Nanobody Edits Against a GIY-YIG Domain-Containing Protein

The target was a GIY-YIG domain-containing protein from Actinomycetes.

Target sequence: MTAPAGTVGTVYLIHFDRPYRHAAHYTGWTVDLDTRLAEHAAGRGARLLAVVQAAGIGWRLARTWPGTRSRERQIKKQGGASRFCPLCGVRPHAT

Starting nanobody, numbered sequentially along the chain: QVQLVESGGGLVQPGRSLRLSCAASGYTYGLGKMAWYRQAPGKQRELVASISILGRTDYADSVKGRFTISRDNGKNTVYLQMNSLKPEDTAVYYCNVRYTDYWGQGTQVTVSS

Modelled complex:
Amino acid sequence: MTAPAGTVGTVYLIHFDRPYRHAAHYTGWTVDLDTRLAEHAAGRGARLLAVVQAAGIGWRLARTWPGTRSRERQIKKQGGASRFCPLCGVRPHAT
Amino acid sequence: QVQLVESGGGLVQPGRSLRLSCAASGYTYGLGKMAWYRQAPGKQRELVASISILGRTDYADSVKGRFTISRDNGKNTVYLQMNSLKPEDTAVYYCNVRYTDYWGQGTQVTVSS
């Protein structure tokens, strides 16, 4: 069984500086984002990010939402993360 | 590969203000918690302020109420607004990405009448 579904943490979106094969983003969930980012930078805790780093591809935190693991799964299931990513094509409105 | 460049230091009179900037270039991995440290001659380097990726801040007691740390994640830049400067604030100020070996070269702040 996973952690209780009502545990509120941070859903986060990572943007890859270049696509790796068909992937341009990683979505995760954590209760401590600063620590989790350090784990990712060390190549731990996410196979996709470890492979992306081994390929010499940089990455950065693009977006966060408060939420549960259920919200993380919903965002992953939707696909099309570039629509939610401010780094992929959302320019500041020139207005 | 990350280069941190501090700027904004200088010589100022007590009671005046300075704003430090730390810009990251050549960045490859997510910038998490960032911090400003300072080191005065003959003293150990000390943490001045830190800011998490989500904006939570912490300050050394000696600067609370006078210094404000902020960040612009779109520019990979962190700032330190230093108000009501005192002679004891004189130091070289360094920028750091916490949990990494990424440090800037430092910028000198001198507060003298």

All structures and binding effects here were computed and would need confirming by experiment.

Mutant 1. The model's output for Y29->V + G32->P was impaired binding. In the binder's CDR1, Y29 had rested against target Q53, G58 and W59, while G32 had grazed the target helix at D34 and L37. The mutant could not be placed reliably. Either the lost ring or the stiffer backbone could have been responsible, and the starting design remained the running best.

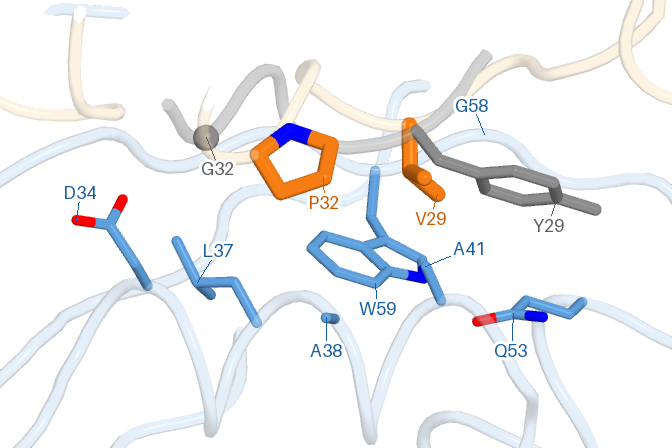
Y29->V + G32->P near target D34, L37 and W59, with old side chains gray, new ones orange and target residues blue. Dashes in these pictures mark polar contacts in a single prediction; the text follows the consensus of the predictions, so the two can differ.

Mutant 2. In this model, Y29->W appeared to leave the binder no better or worse at binding. Tryptophan kept the contacts with target Q53 and W59 and exchanged G58 for A41. The site seemed to accept either aromatic ring, and Y29 stayed.

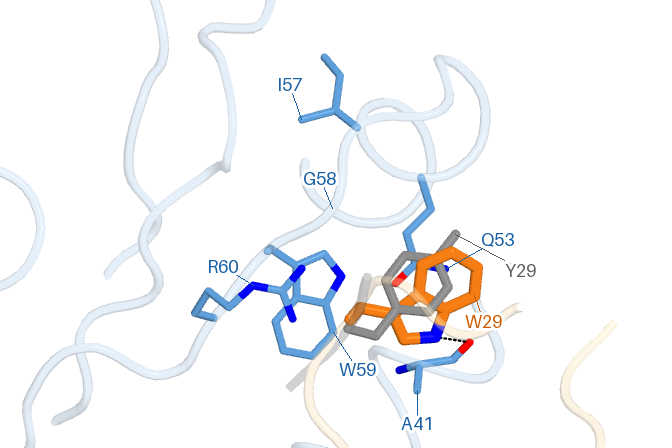
Y29->W with target A41, Q53, G58 and W59.

Mutant 3. As for G30->I, the binder was predicted to hold the target more loosely. G30 in CDR1 had hydrogen-bonded, backbone to backbone, with W59 on a target strand. With isoleucine, no dependable pose emerged. Such pairing brings two chains close together, so a bulky, branched side chain may have crowded it. The edit was dropped.

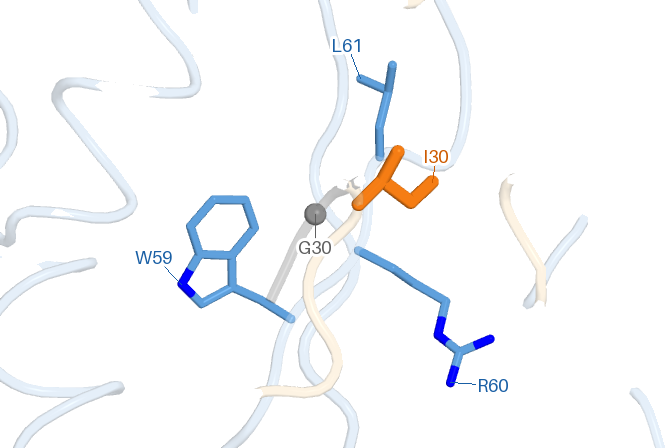
G30->I with target W59, R60 and L61.

Mutant 4. Under G30->D + G32->K, interaction with the target was predicted to be disfavoured. Both CDR1 glycines, one paired with target W59 and the other beside the helix, became charged, and the binding geometry turned uncertain. Added bulk or the cost of burying charge could explain this. Neither edit was tested alone or kept.

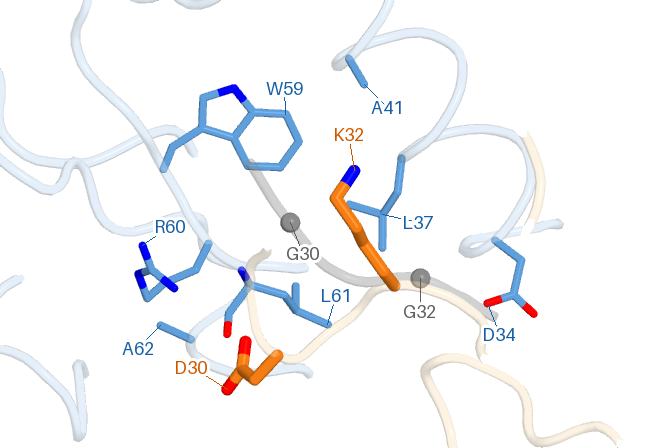
G30->D + G32->K laid onto the earlier design's pose, with target D34, L37, W59 and L61.

Mutant 5. The model's output for G32->P was impaired binding. G32 had made only marginal contact with target D34 and L37, yet proline left the complex without a trustworthy pose. Glycine permits backbone angles that proline forbids, so its value probably lay in shaping CDR1. This edit alone could have accounted for mutant 1, and it was discarded.

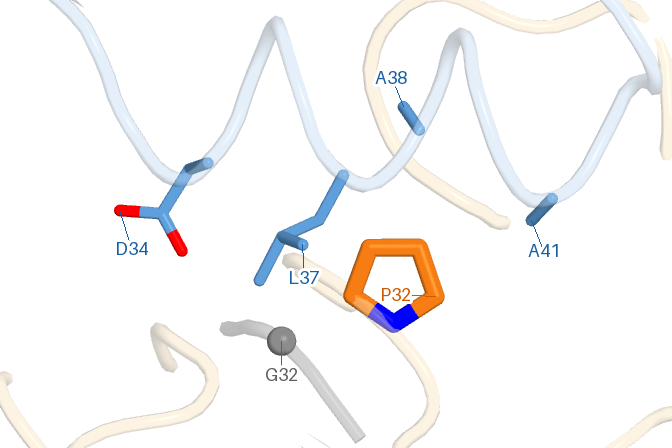
G32->P with target D34, L37, A38 and A41.

Mutant 6. In this model, I53->V appeared to leave the binder better at binding. I53 in CDR2 had lain against target L33, L37 and L61, with a backbone hydrogen bond to D34. Valine kept that bond and nestled against L33, D34 and L37. Elsewhere, binder Y27 reached target G56, binder N73 met target L61, and binder G74 formed a backbone hydrogen bond to target R60. A shorter, still hydrophobic side chain may have let the binder settle closer. This became the running best.

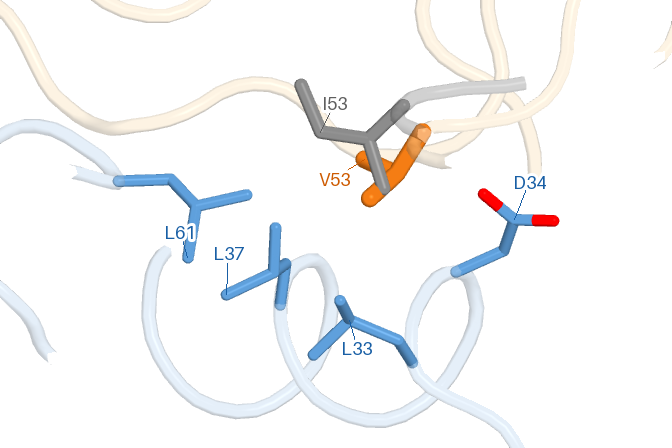
I53->V with target L33, D34, L37 and L61.

Mutant 7. With Y27->V, the binder was expected to hold the target much like the running best. Y27 in CDR1 had touched target G56 and G58, whereas valine made no lasting contact. The new N73 and G74 contacts also vanished, as did a hydrogen bond from binder T28 to target R60. These interactions were apparently dispensable, but the edit offered no gain and was not kept.

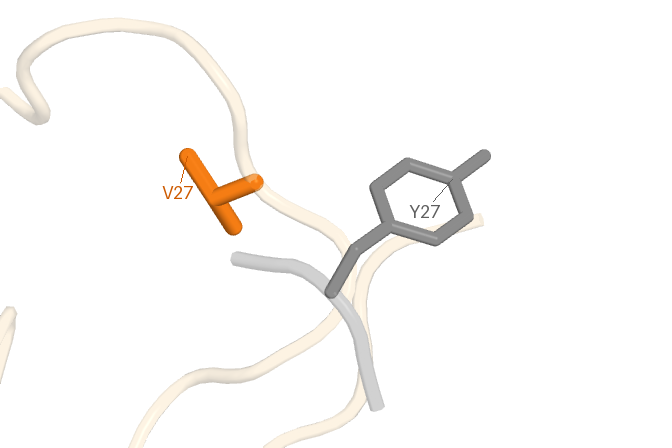
Y27->V with the old binder laid onto the new pose and no target residue near enough to draw.

Mutant 8. Under Y27->T + Y29->L + L54->R, interaction was predicted to be strongly disfavoured. CDR1 lost the rings that had met target G56 and G58 (Y27) and A41, Q53 and W59 (Y29). In CDR2, a charged residue replaced the leucine beside target T64. No reliable pose remained. Since Y27 had proved replaceable, the other edits were likelier causes, though none was isolated. All were dropped.

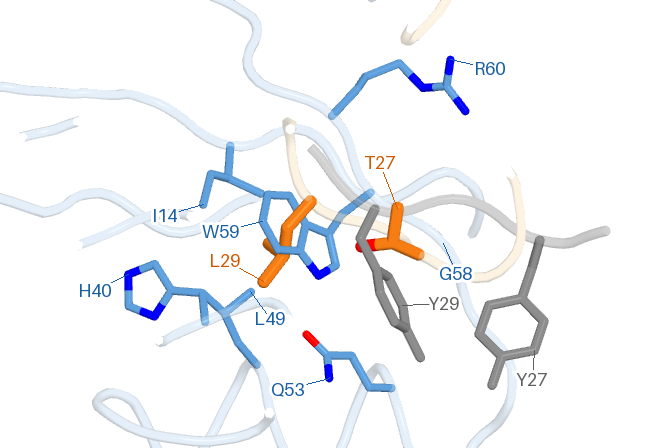
Y27->T + Y29->L laid onto the earlier design's pose, with target Q53, G58, W59 and R60.

Mutant 9. The model's output for T28->Y + G30->W was severely impaired binding. Binder T28 and G30 had both paired with the backbone of target W59, and T28 had also hydrogen-bonded to R60. The mutant found no convincing placement. Large rings plausibly obstructed the approach to the strand, although their separate effects were unknown. The running best stood.

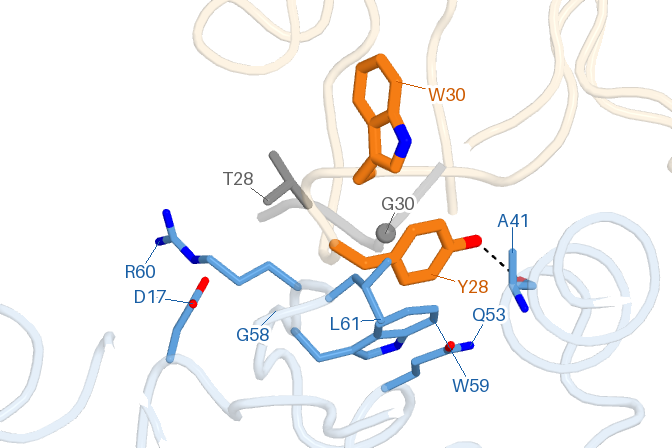
T28->Y + G30->W with target G58, W59, R60 and L61.

Mutant 10. In this model, L54->G + Y102->N appeared to leave the binder far worse at binding. L54 had leaned on target T64, and Y102 in CDR3 had brushed target A41 and A42. Afterwards the pose was uncertain. Both edits removed nonpolar surface, and glycine may also have loosened CDR2, but the blame could not be divided. Neither was kept.

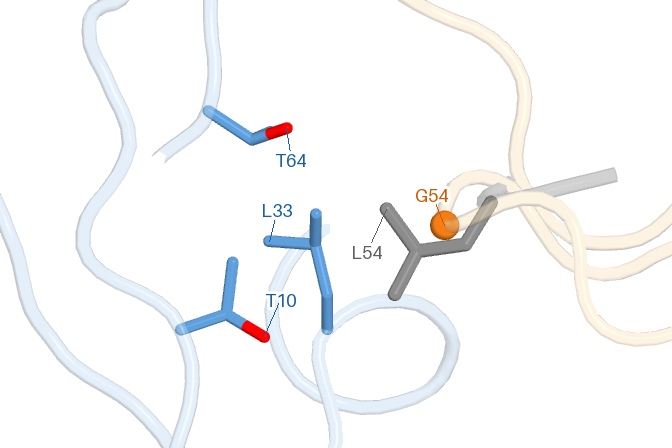
L54->G with target T10, L33 and T64.

Mutant 11. As for Y27->F + Y29->L, the binder was predicted to hold the target much more loosely. Y27, beside target G56 and G58, lost only its hydroxyl, whereas Y29 lost the ring that had met target A41, Q53 and W59. No dependable pose was found. Leucine at 29 was shared with mutant 8, suggesting, without isolating the effect, that this position needed an aromatic ring. Both edits were dropped.

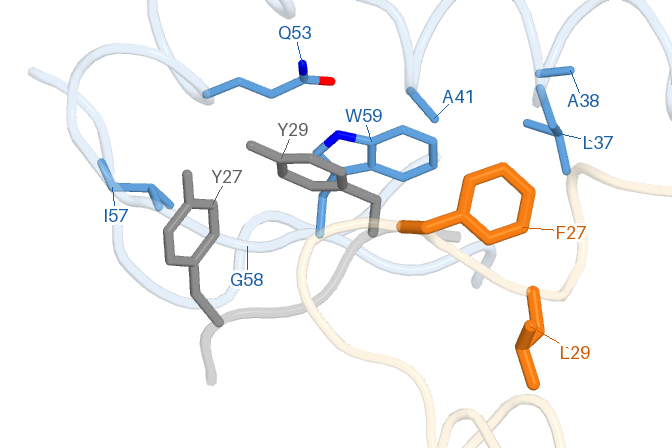
Y27->F + Y29->L laid onto the earlier design's pose, with target A41, Q53, G58 and W59.

Mutant 12. Under G30->S + R98->F + Y99->I, interaction was predicted to be favoured. S30 preserved the backbone pairing with target W59, touched R60 and L61, and added a hydrogen bond to the L61 backbone. In CDR3, R98 had grazed target A38 and F98 made no persistent contact, while I99 kept the tyrosine's contact with A38 but not T35. Binder T28 now bonded to target R60 through backbone, and the Y27 contact with target G56 and N73 contact with target L61 lapsed. Serine's small hydroxyl offered a plausible explanation, but no edit was tested alone. All three entered the running best.

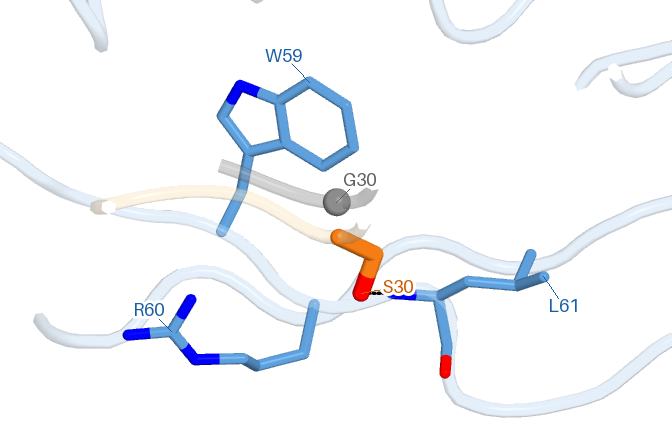
G30->S with target W59, R60 and L61.

Mutant 13. The model's output for L54->H was impaired binding. Histidine touched target L33 and T64, just as leucine had in the running best, so the contacts alone did not explain the loss. A polar, rigid ring perhaps suited this partly hydrophobic patch less well. L54 stayed.

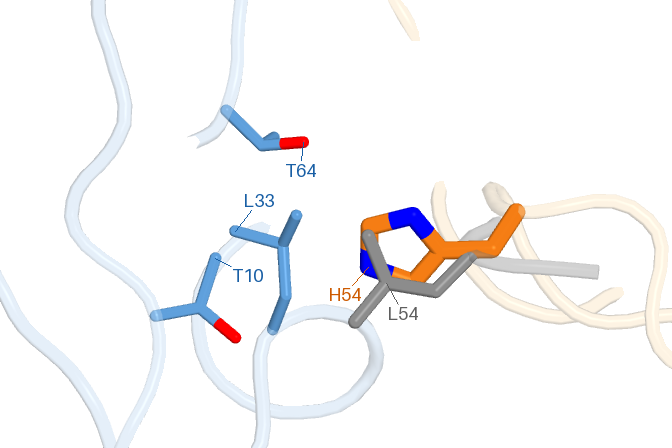
L54->H with target T10, L33 and T64.

Mutant 14. In this model, Y29->W + F98->R appeared to leave the binder better at binding. W29 lay against target A41 and W59, as Y29 had, and neither residue at 98 held a lasting contact. The larger ring might have covered the site more fully, but that edit had been neutral in mutant 2, and the restored arginine might have acted indirectly. Both edits were carried forward without either earning the credit.

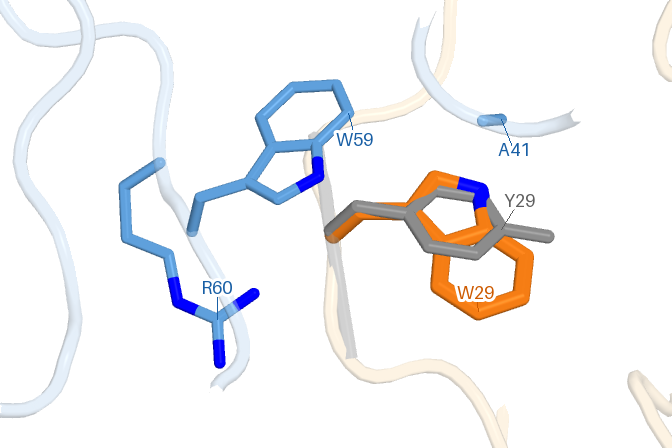
Y29->W with target A41, W59 and R60.

Mutant 15. With Y27->V, the binder was predicted to hold the target more tightly. Tyrosine and valine each only skimmed target R60, so direct contacts gave no explanation. The same edit had been neutral in mutant 7, when Y27 still had contacts with target G56 and G58 to lose. Its effect evidently depended on the rest of the design, and it now joined the running best.

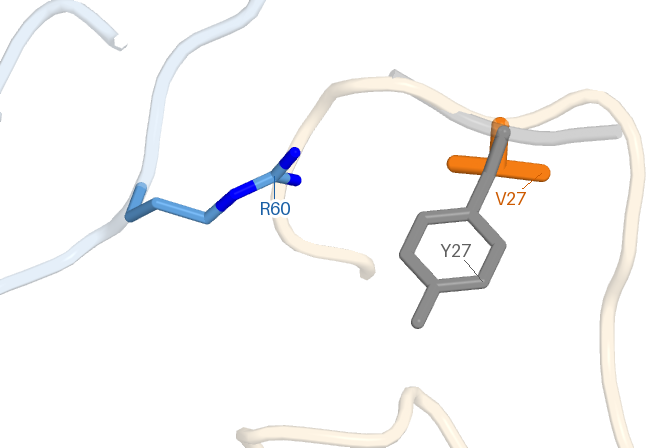
Y27->V with target R60.

Mutant 16. Under S30->F, interaction was predicted to be strongly disfavoured. Phenylalanine kept the backbone pairing with target W59 and pressed against L37, W59 and L61, but serine's hydrogen bond to the L61 backbone was gone. Binder K33 also lost its backbone hydrogen bond to target D34, although binder V53 gained contact there. The ring probably displaced the loop, in keeping with the earlier bulky residues at 30. S30 stayed.

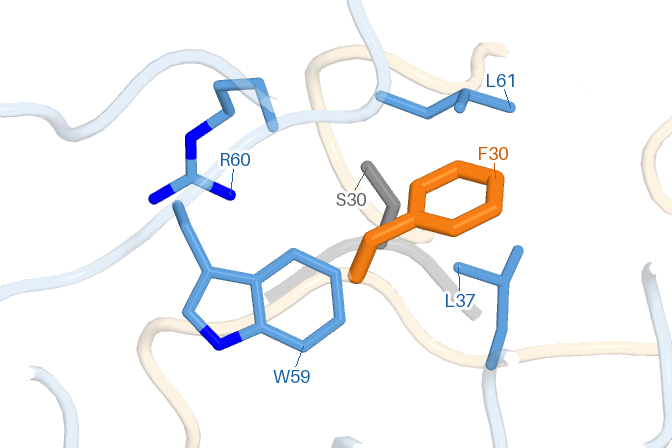
S30->F with target L37, W59, R60 and L61.

Mutant 17. The model's output for L31->I + I99->W was essentially unaltered binding. Either residue at 31 in CDR1 only brushed target L37. I99 had covered target D34, T35 and A38, whereas W99 touched and hydrogen-bonded to T35 alone. Binder S30 gained contact with target W59, while binder L54 and T100 lost target T64 and A38, respectively. Gains and losses seemingly cancelled, and neither edit was kept.

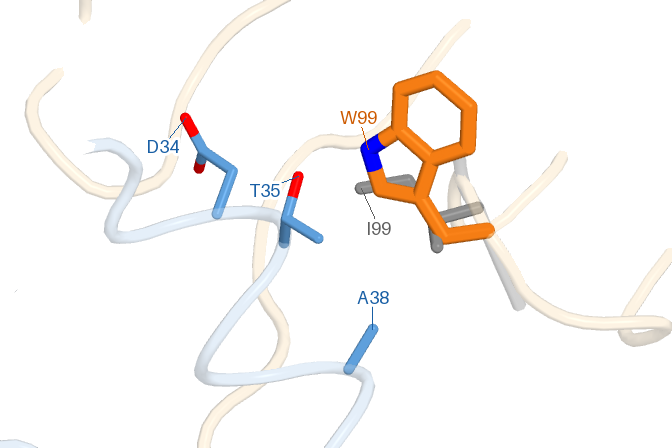
I99->W with target D34, T35 and A38.

Mutant 18. In this model, W29->Y + K33->Y + I99->Y appeared to leave the binder far worse at binding. Y29 still met target A41 and W59, and Y33 in CDR1 retained lysine's contact and backbone hydrogen bond with target D34. Y99 touched target T35 and A38 but not D34, which binder V53 now contacted, and binder T100 lost target A38. These shifts hardly explained so large a drop. Removing a positive charge beside the acidic D34 may have mattered, but was not tested alone. All three edits were dropped.

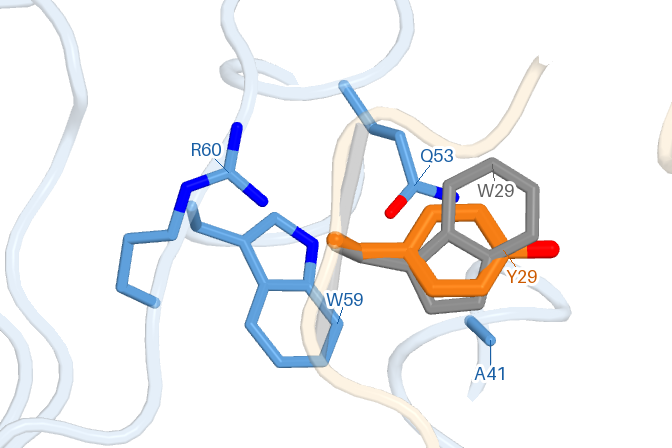
W29->Y with target A41, Q53, W59 and R60.

The best design overall was mutant 15, which differed from the start by Y27->V + Y29->W + G30->S + I53->V + Y99->I. It was predicted to bind far better, with a confidently modelled interface.

Final sequence: QVQLVESGGGLVQPGRSLRLSCAASGVTWSLGKMAWYRQAPGKQRELVASISVLGRTDYADSVKGRFTISRDNGKNTVYLQMNSLKPEDTAVYYCNVRITDYWGQGTQVTVSS

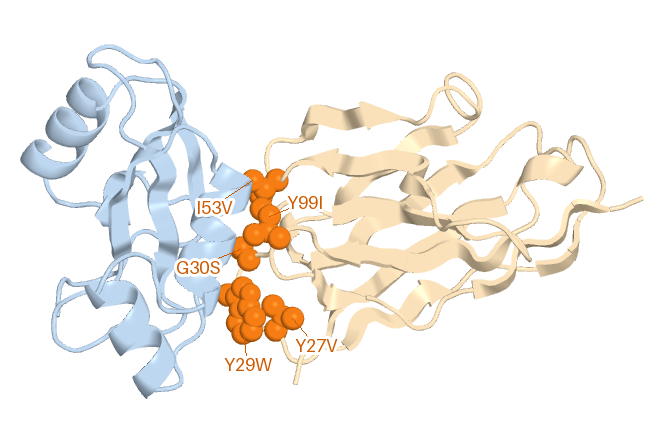
The final complex, with the target pale blue, the binder pale orange and side chains that differ from the start as orange spheres.

The predictions favoured a binder that engaged both the target's W59 to L61 strand and its L33 to A41 helix. In CDR1, T28 and S30 paired with the backbone of target W59. Position 30 needed a small residue, and serine could also hydrogen-bond to the target L61 backbone. Position 29 suited an aromatic ring against target A41 and W59, with tryptophan in the best design. Glycine was retained at 32, and valine was preferred to tyrosine at the peripheral position 27 only in the later background.

Along the helix, the predictions favoured keeping binder K33 beside target D34, though the role of its charge was unproven. They preferred a compact hydrophobic V53 against target L33, L37 and L61, and leucine at 54 against target L33 and T64. In CDR3, I99 and T100 covered target A38, with position 99 appearing tolerant of larger residues.

The clearest things to avoid, on these predictions, were bulk at binder position 30, proline at 32 and histidine at 54. Aliphatic residues at 29, charge at 30 or 32, tyrosine at 28 or 33, glycine or arginine at 54, and asparagine at 102 were also suspect, but appeared only in combination with other edits.